Tuning a minibinder against a PilZ domain protein

The target is a PilZ domain-containing protein from Planctomycetota bacteria. Its binding site combines strands bearing hydrophobic and aromatic side chains with loops rich in lysine and arginine.

Target sequence: MALFFRRKAIMISFEKRKYKRIDSNTRLELYFDDTLFKAEVINLSLSGICCKTIARYNYLPDKILNFDLFIPINNETYLIKSHGLIVRETYSAGICFLAIYYNGLINDQSKDILKRYIFA

The starting binder, with 63 residues and three helices: MTPEEKARKKDLQDQIFEVAAEVSRQNPTEEFSDSMMDLMDEVVDVDDLDELEEILEELRALL

At the outset, the binder's first helix lies against target L85, I86 and V87. Its second helix covers target V87 and Y101 and forms salt bridges with target R17, K18 and R21. Each mutant is compared with the template, the best design so far. All structures and binding effects here are computed, and only experiments could confirm them.

What happens with F to Y at position 17 and D to E at position 45? Computed binding goes down sharply. In the first helix, tyrosine trades the phenylalanine's contact with target G104 for L85 and L105. In the second, the longer glutamate loses the salt bridge to target K18. Both mutations look conservative, yet neither preserves the original contact.

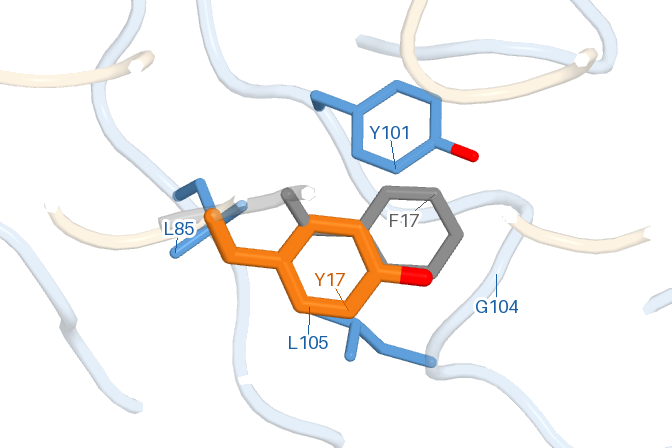
F to Y at position 17, with the old side chain gray, the new one orange, and target L85, Y101, G104 and L105 blue. The close-ups each come from a single predicted structure, whose polar contacts are dashed; only those that persist from model to model count as bonds in the text.

How about S to L at position 35 with M to V at position 40? Predicted binding is greatly reduced. In the template's second helix, the serine grazes target F14, while the methionine rests against target Y101 and makes a backbone hydrogen bond with it. The mutant cannot be placed reliably on the target, so its contacts offer no explanation.

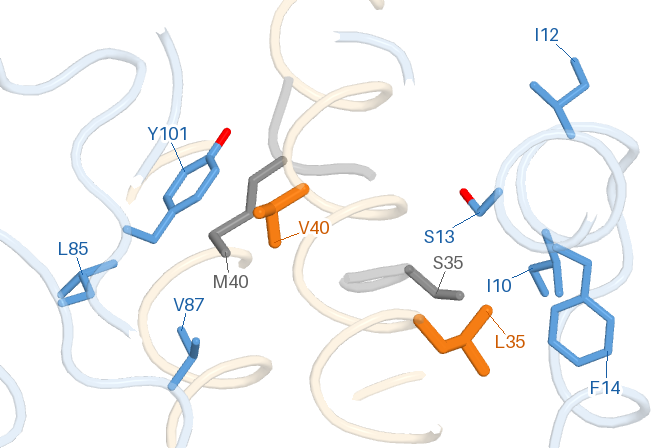
S to L at position 35 and M to V at position 40, with target F14, V87 and Y101.

What do R to D at position 25 and E to L at position 51 do? The modelled interaction gets much weaker. Aspartate replaces a like-charge encounter with target K63 with a salt bridge, but gives up the arginine's packing against target I86 and V87 and its hydrogen bond to the I86 backbone. Binder E22 also loses its own bridge to K63, while position 51 stays peripheral. Reach may matter more here than matching charges.

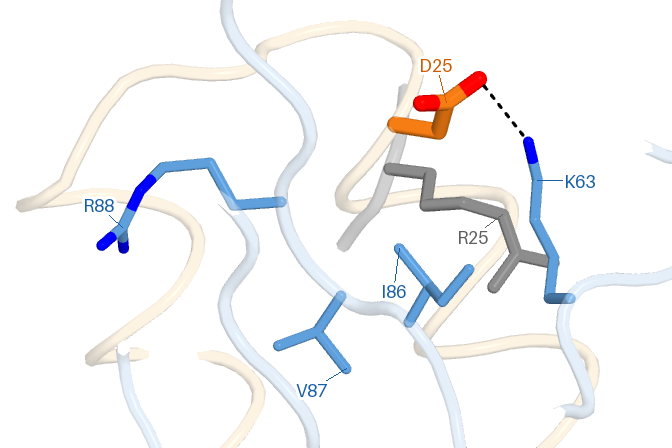
R to D at position 25, beside target K63, I86 and V87.

What comes of D to N at position 38 plus E to D at position 42? Predicted binding is improved, and this mutant becomes the template. Both second-helix positions previously just brushed the target's basic loop. Now the asparagine hydrogen-bonds to the backbone of target K16 and K18, and the new aspartate forms a salt bridge with K18. An amide can donate hydrogen bonds as well as accept them, which may suit exposed backbone.

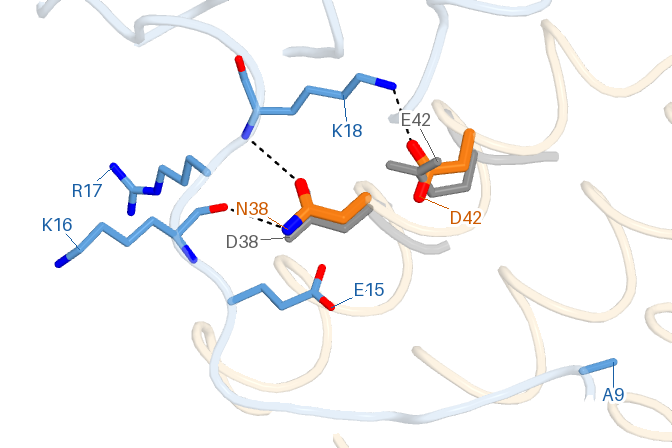
D to N at position 38 and E to D at position 42, with target K16, R17 and K18.

How does the binder fare with E to S at position 30 and N to I at position 38? Computed binding falls steeply. Serine gives up the glutamate's salt bridges to target R17 and R21. Isoleucine finds target I12, but its side chain cannot hydrogen-bond to the loop backbone as asparagine did. Either loss could be responsible.

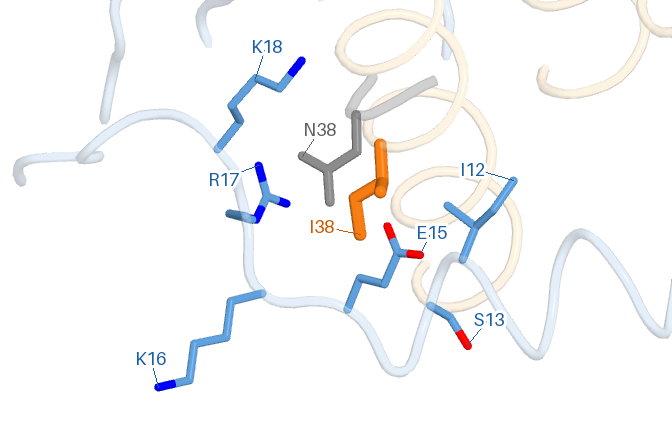
N to I at position 38, near target I12, K16 and K18.

What about E to F at position 18 with S to A at position 35? The modelled interaction gets stronger, and both mutations are carried forward. Where the glutamate hardly reached the target, phenylalanine lies against target D62 and I64. Alanine swaps the serine's faint contacts for packing against target F14. Both add nonpolar contact, so their contributions cannot be separated.

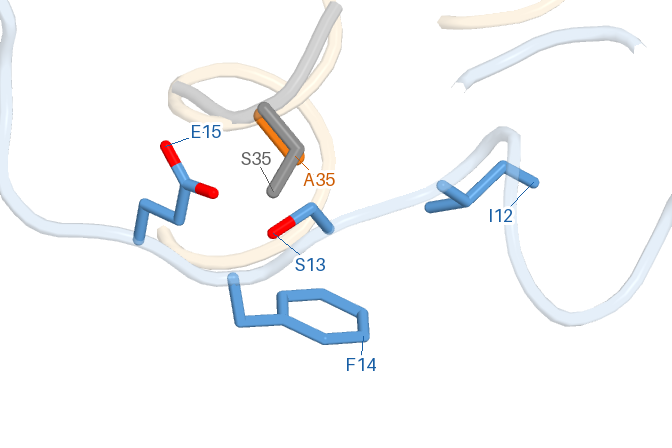
S to A at position 35, with target I12, S13 and F14.

What follows from F to L at position 17 and F to P at position 32? Predicted binding is reduced by a wide margin. Leucine only skims the area where the ring met target Y101 and G104. Proline loses the other ring's packing against target I12 and F14 and, lacking a backbone NH, may also disturb the second helix.

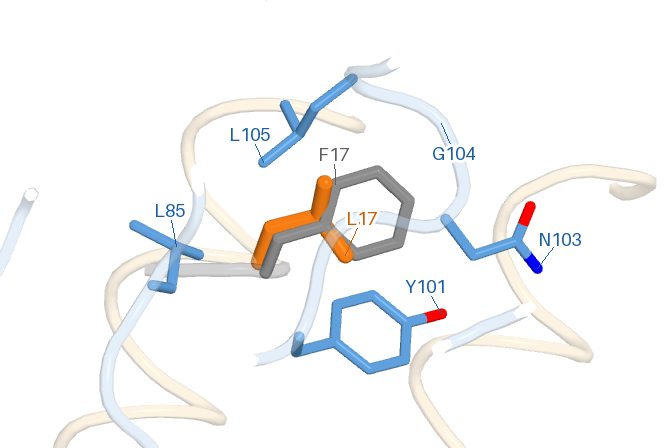
F to L at position 17, among target L85, Y101, G104 and L105.

And F to K at position 17 with M to L at position 40? Computed binding goes down. Lysine makes only glancing contacts in place of the ring's packing. Leucine still meets target Y101, but lacks the methionine's backbone hydrogen bond and its contact with target V87. A flexible, unbranched chain may span these residues more easily.

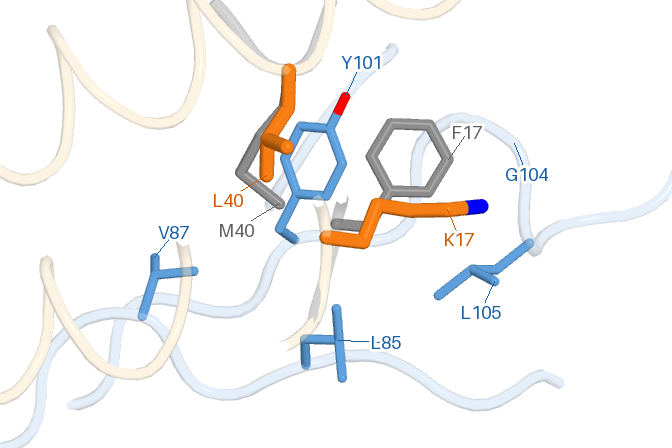
F to K at position 17 and M to L at position 40, with target V87, Y101 and G104.

What is the effect of D to S at position 14 and R to F at position 25? The modelled interaction gets weaker. Position 14 loses only a marginal contact with target L105. Phenylalanine spreads over target K63, I86, R88 and E89, but the arginine's contact with V87 and its hydrogen bond to the I86 backbone are gone.

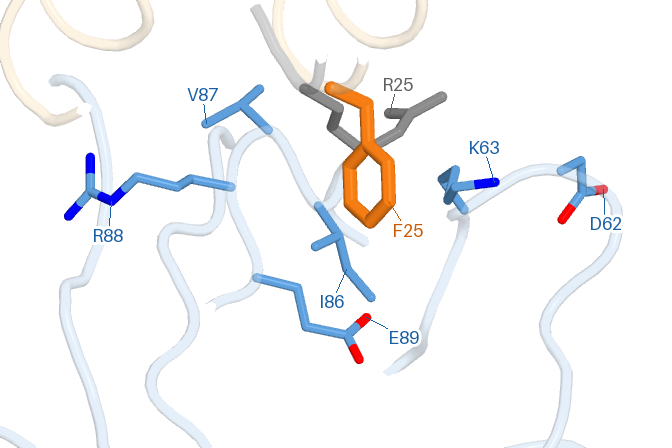
R to F at position 25, with target K63, I86, R88 and E89.

How does R to Y at position 25 play out alongside E to Y at position 30? Predicted binding is reduced. Binder Y25 hydrogen-bonds to target E89 and, backbone to backbone, to V87, but drops the bond to I86. Binder Y30 stays against target R88 without the glutamate's salt bridge to R17. The new bonds apparently do not cover the losses, which include a backbone hydrogen bond between binder D41 and target Y101.

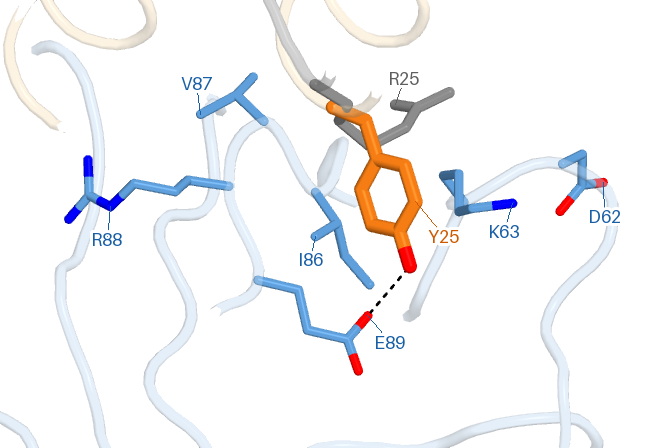
R to Y at position 25, near target I86, V87 and E89.

What if the mutations are E to L at position 31 and N to Y at position 38? Computed binding drops a long way. Leucine lets go of target F14, which the glutamate touched. Tyrosine leans on target R17 and K18 instead of hydrogen-bonding to the loop backbone, suggesting that bulk is a poor substitute for a well-placed amide.

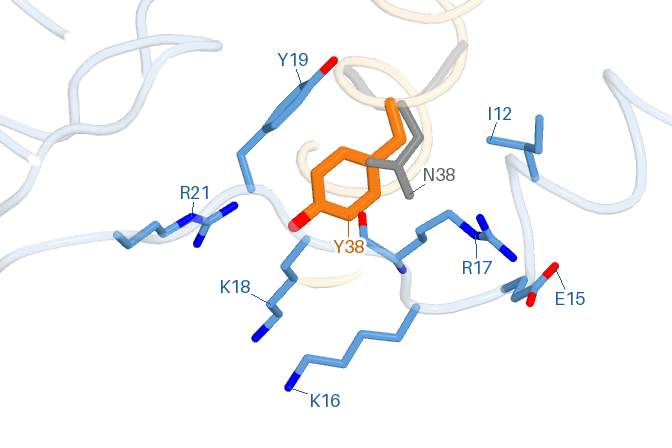
N to Y at position 38, beside target K16, R17 and K18.

Where do L to G at position 39 and D to W at position 45 lead? To a weaker modelled interaction. The leucine had no lasting target contact in this template, and glycine merely grazes target F4, though its flexibility could loosen the helix. Tryptophan forfeits a salt bridge to target K18. The binder shifts, and its F17 comes away from target Y101 and G104.

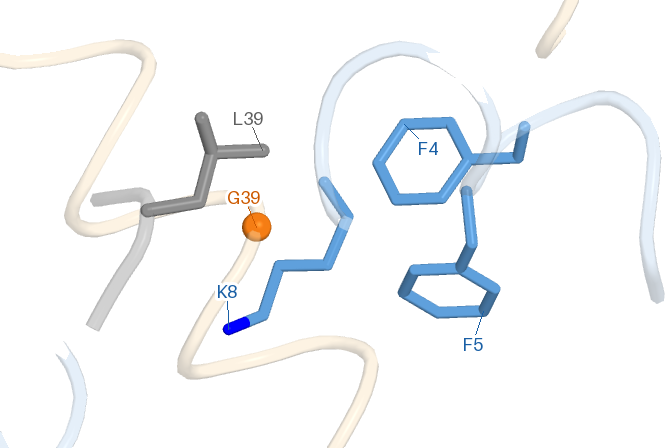
L to G at position 39, with target F4, F5 and K8.

What happens with R to M at position 25 and L to M at position 62? Predicted binding is essentially unchanged, so the template stays. Binder M25 keeps the arginine's packing against target K63, I86 and V87 and adds R88 and E89, but loses the hydrogen bond. In the third helix, M62 firms up a faint contact with target I12. Added packing may offset the lost bond.

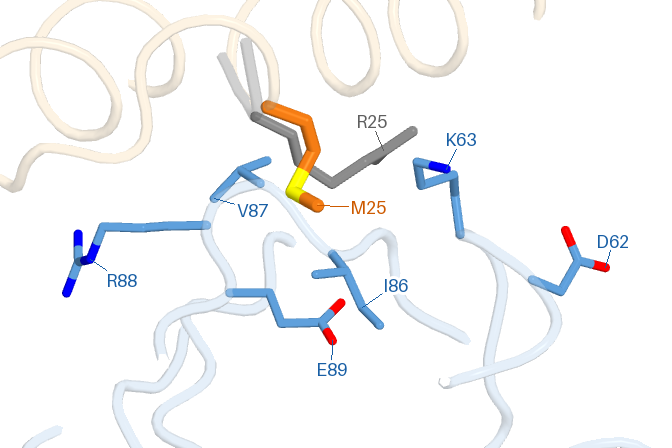
R to M at position 25, among target K63, I86, V87 and E89.

How about R to A at position 25 with N to D at position 38? Computed binding goes down heavily. Alanine is too short to follow the target strand as arginine did. Aspartate, though almost the same shape as asparagine, loses the hydrogen bonds to the backbone of target K16 and K18. Contacts thin out at both the strand and the loop.

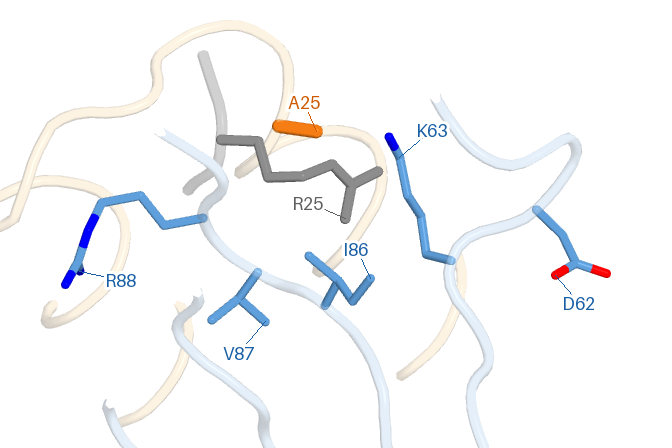
R to A at position 25, with target K63, I86 and V87.

What do S to Y at position 33 and L to I at position 39 bring? Computed binding goes up, and both join the template. Tyrosine gives up the serine's hydrogen bond to target R88 but lies across V87, R88 and A99, a largely nonpolar surface that plausibly suits a ring. Isoleucine reaches target I10, where leucine had no stable contact. Nearby, binder E30 moves its salt bridge from target R17 to R88.

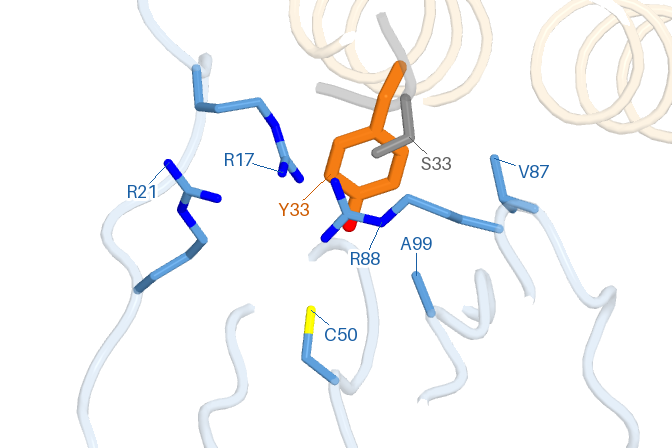
S to Y at position 33, with target V87, R88 and A99.

What results from M to F at position 37 and N to E at position 38? The modelled interaction gets far weaker. Phenylalanine retains the methionine's partners, target R17, S47, V87 and Y101, and adds G48. Glutamate loses the hydrogen bonds to the loop backbone, and the whole binder shifts. The missing amide is a plausible cause, but the rigid ring could contribute too.

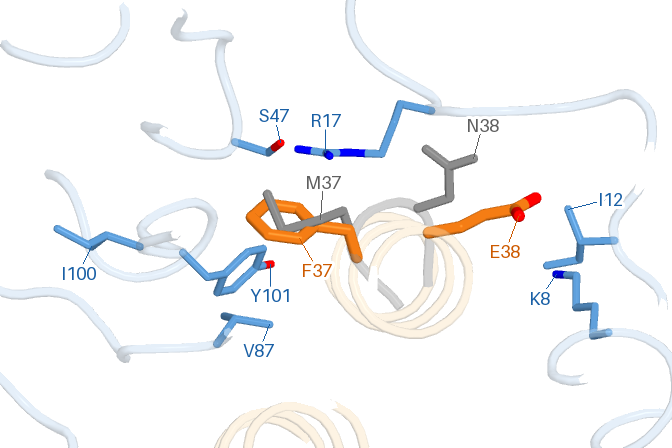
M to F at position 37 and N to E at position 38, with target R17, S47, V87 and Y101.

How does F to L at position 17 fare with A to M at position 61? Predicted binding is strongly reduced. Leucine holds on to target Y101 but not G104 or L105, and binder N38 loses its hydrogen bonds to the loop. Position 61 has no persistent target contact before or after, so suspicion falls on the lost ring, although an effect on the binder's fold is possible.

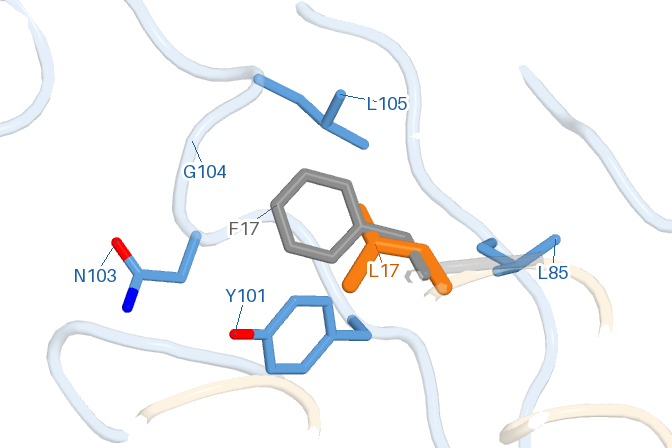
F to L at position 17, near target Y101, G104 and L105.

What about F to V at position 18 and E to P at position 54? Computed binding goes down sharply. Valine loses the ring's contact with target D62. Neither residue at position 54 engages the target in this background, but proline could kink the third helix. The binder also moves, separating its F17 from target G104 and loosening its R25 from target I86.

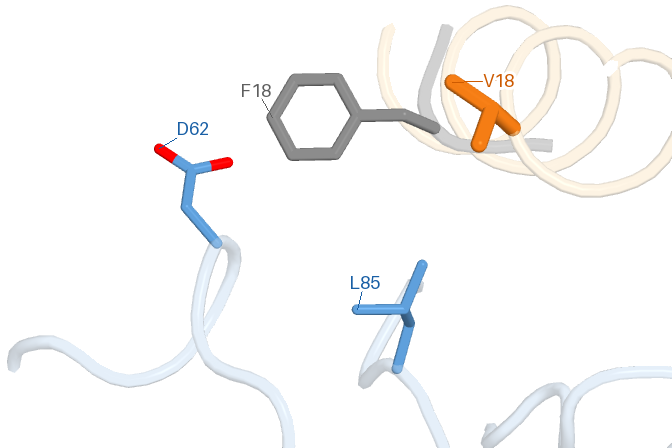
F to V at position 18, with target D62 and L85.

What comes of Y to S at position 33 with N to A at position 38? The modelled interaction gets much weaker. Serine regains its hydrogen bond to target R88 and makes a backbone one with Y101, but no longer covers V87 and A99. Alanine touches target Y19 instead of bonding to the loop backbone, and the binder settles in a different position.

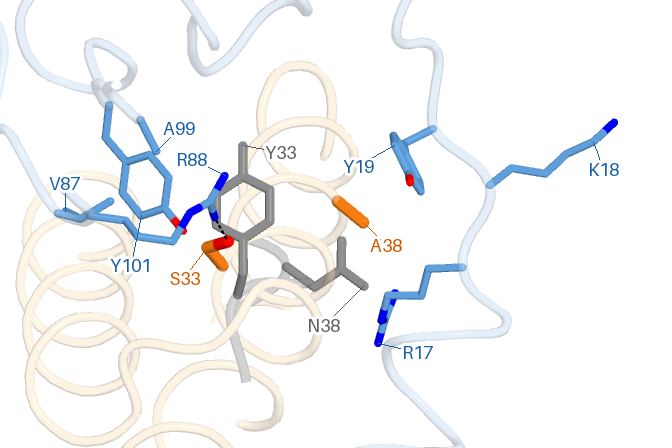
Y to S at position 33 and N to A at position 38, with target K18, Y19, V87 and R88.

The best design overall is this one: MTPEEKARKKDLQDQIFFVAAEVSRQNPTEEFYDAMMNIMDDVVDVDDLDELEEILEELRALL

It carries E to F at position 18, S to Y at position 33, S to A at position 35, D to N at position 38, L to I at position 39 and E to D at position 42. Its predicted binding is greatly improved over the start, and its interface is modelled with confidence.

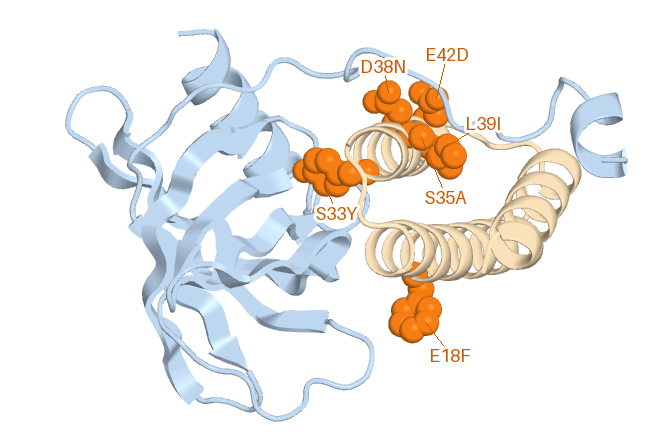
The final complex, with the target pale blue, the binder pale orange and the side chains that differ from the start as orange spheres.

The predictions favor a binder that covers the target's strands with hydrophobic side chains and meets its basic loop with well-placed polar ones. For the strands, that means an aromatic ring at binder position 33 over target V87, R88 and A99, and methionines at 37 and 40 against target V87 and Y101. From the first helix, they favor phenylalanines at 17 and 18, and a long, flexible side chain at 25, either arginine or possibly methionine.

At the loop, the favored residues are asparagine at binder position 38, bonding to the backbone of target K16 and K18, and aspartate at 42, pairing with K18. Binder E30 adds a salt bridge to target R88, binder D41 hydrogen-bonds to target S47 and N103, and binder I39 supplies nonpolar contact with target I10.

Because the mutations come in pairs, lessons about single positions remain inferences. Still, every mutant that replaces binder F17 or N38 has lower predicted binding. The predictions also argue against short or aromatic side chains at position 25, against introducing proline or glycine into the helices, and against adding a negative charge at the cost of hydrogen bonds to the target's backbone.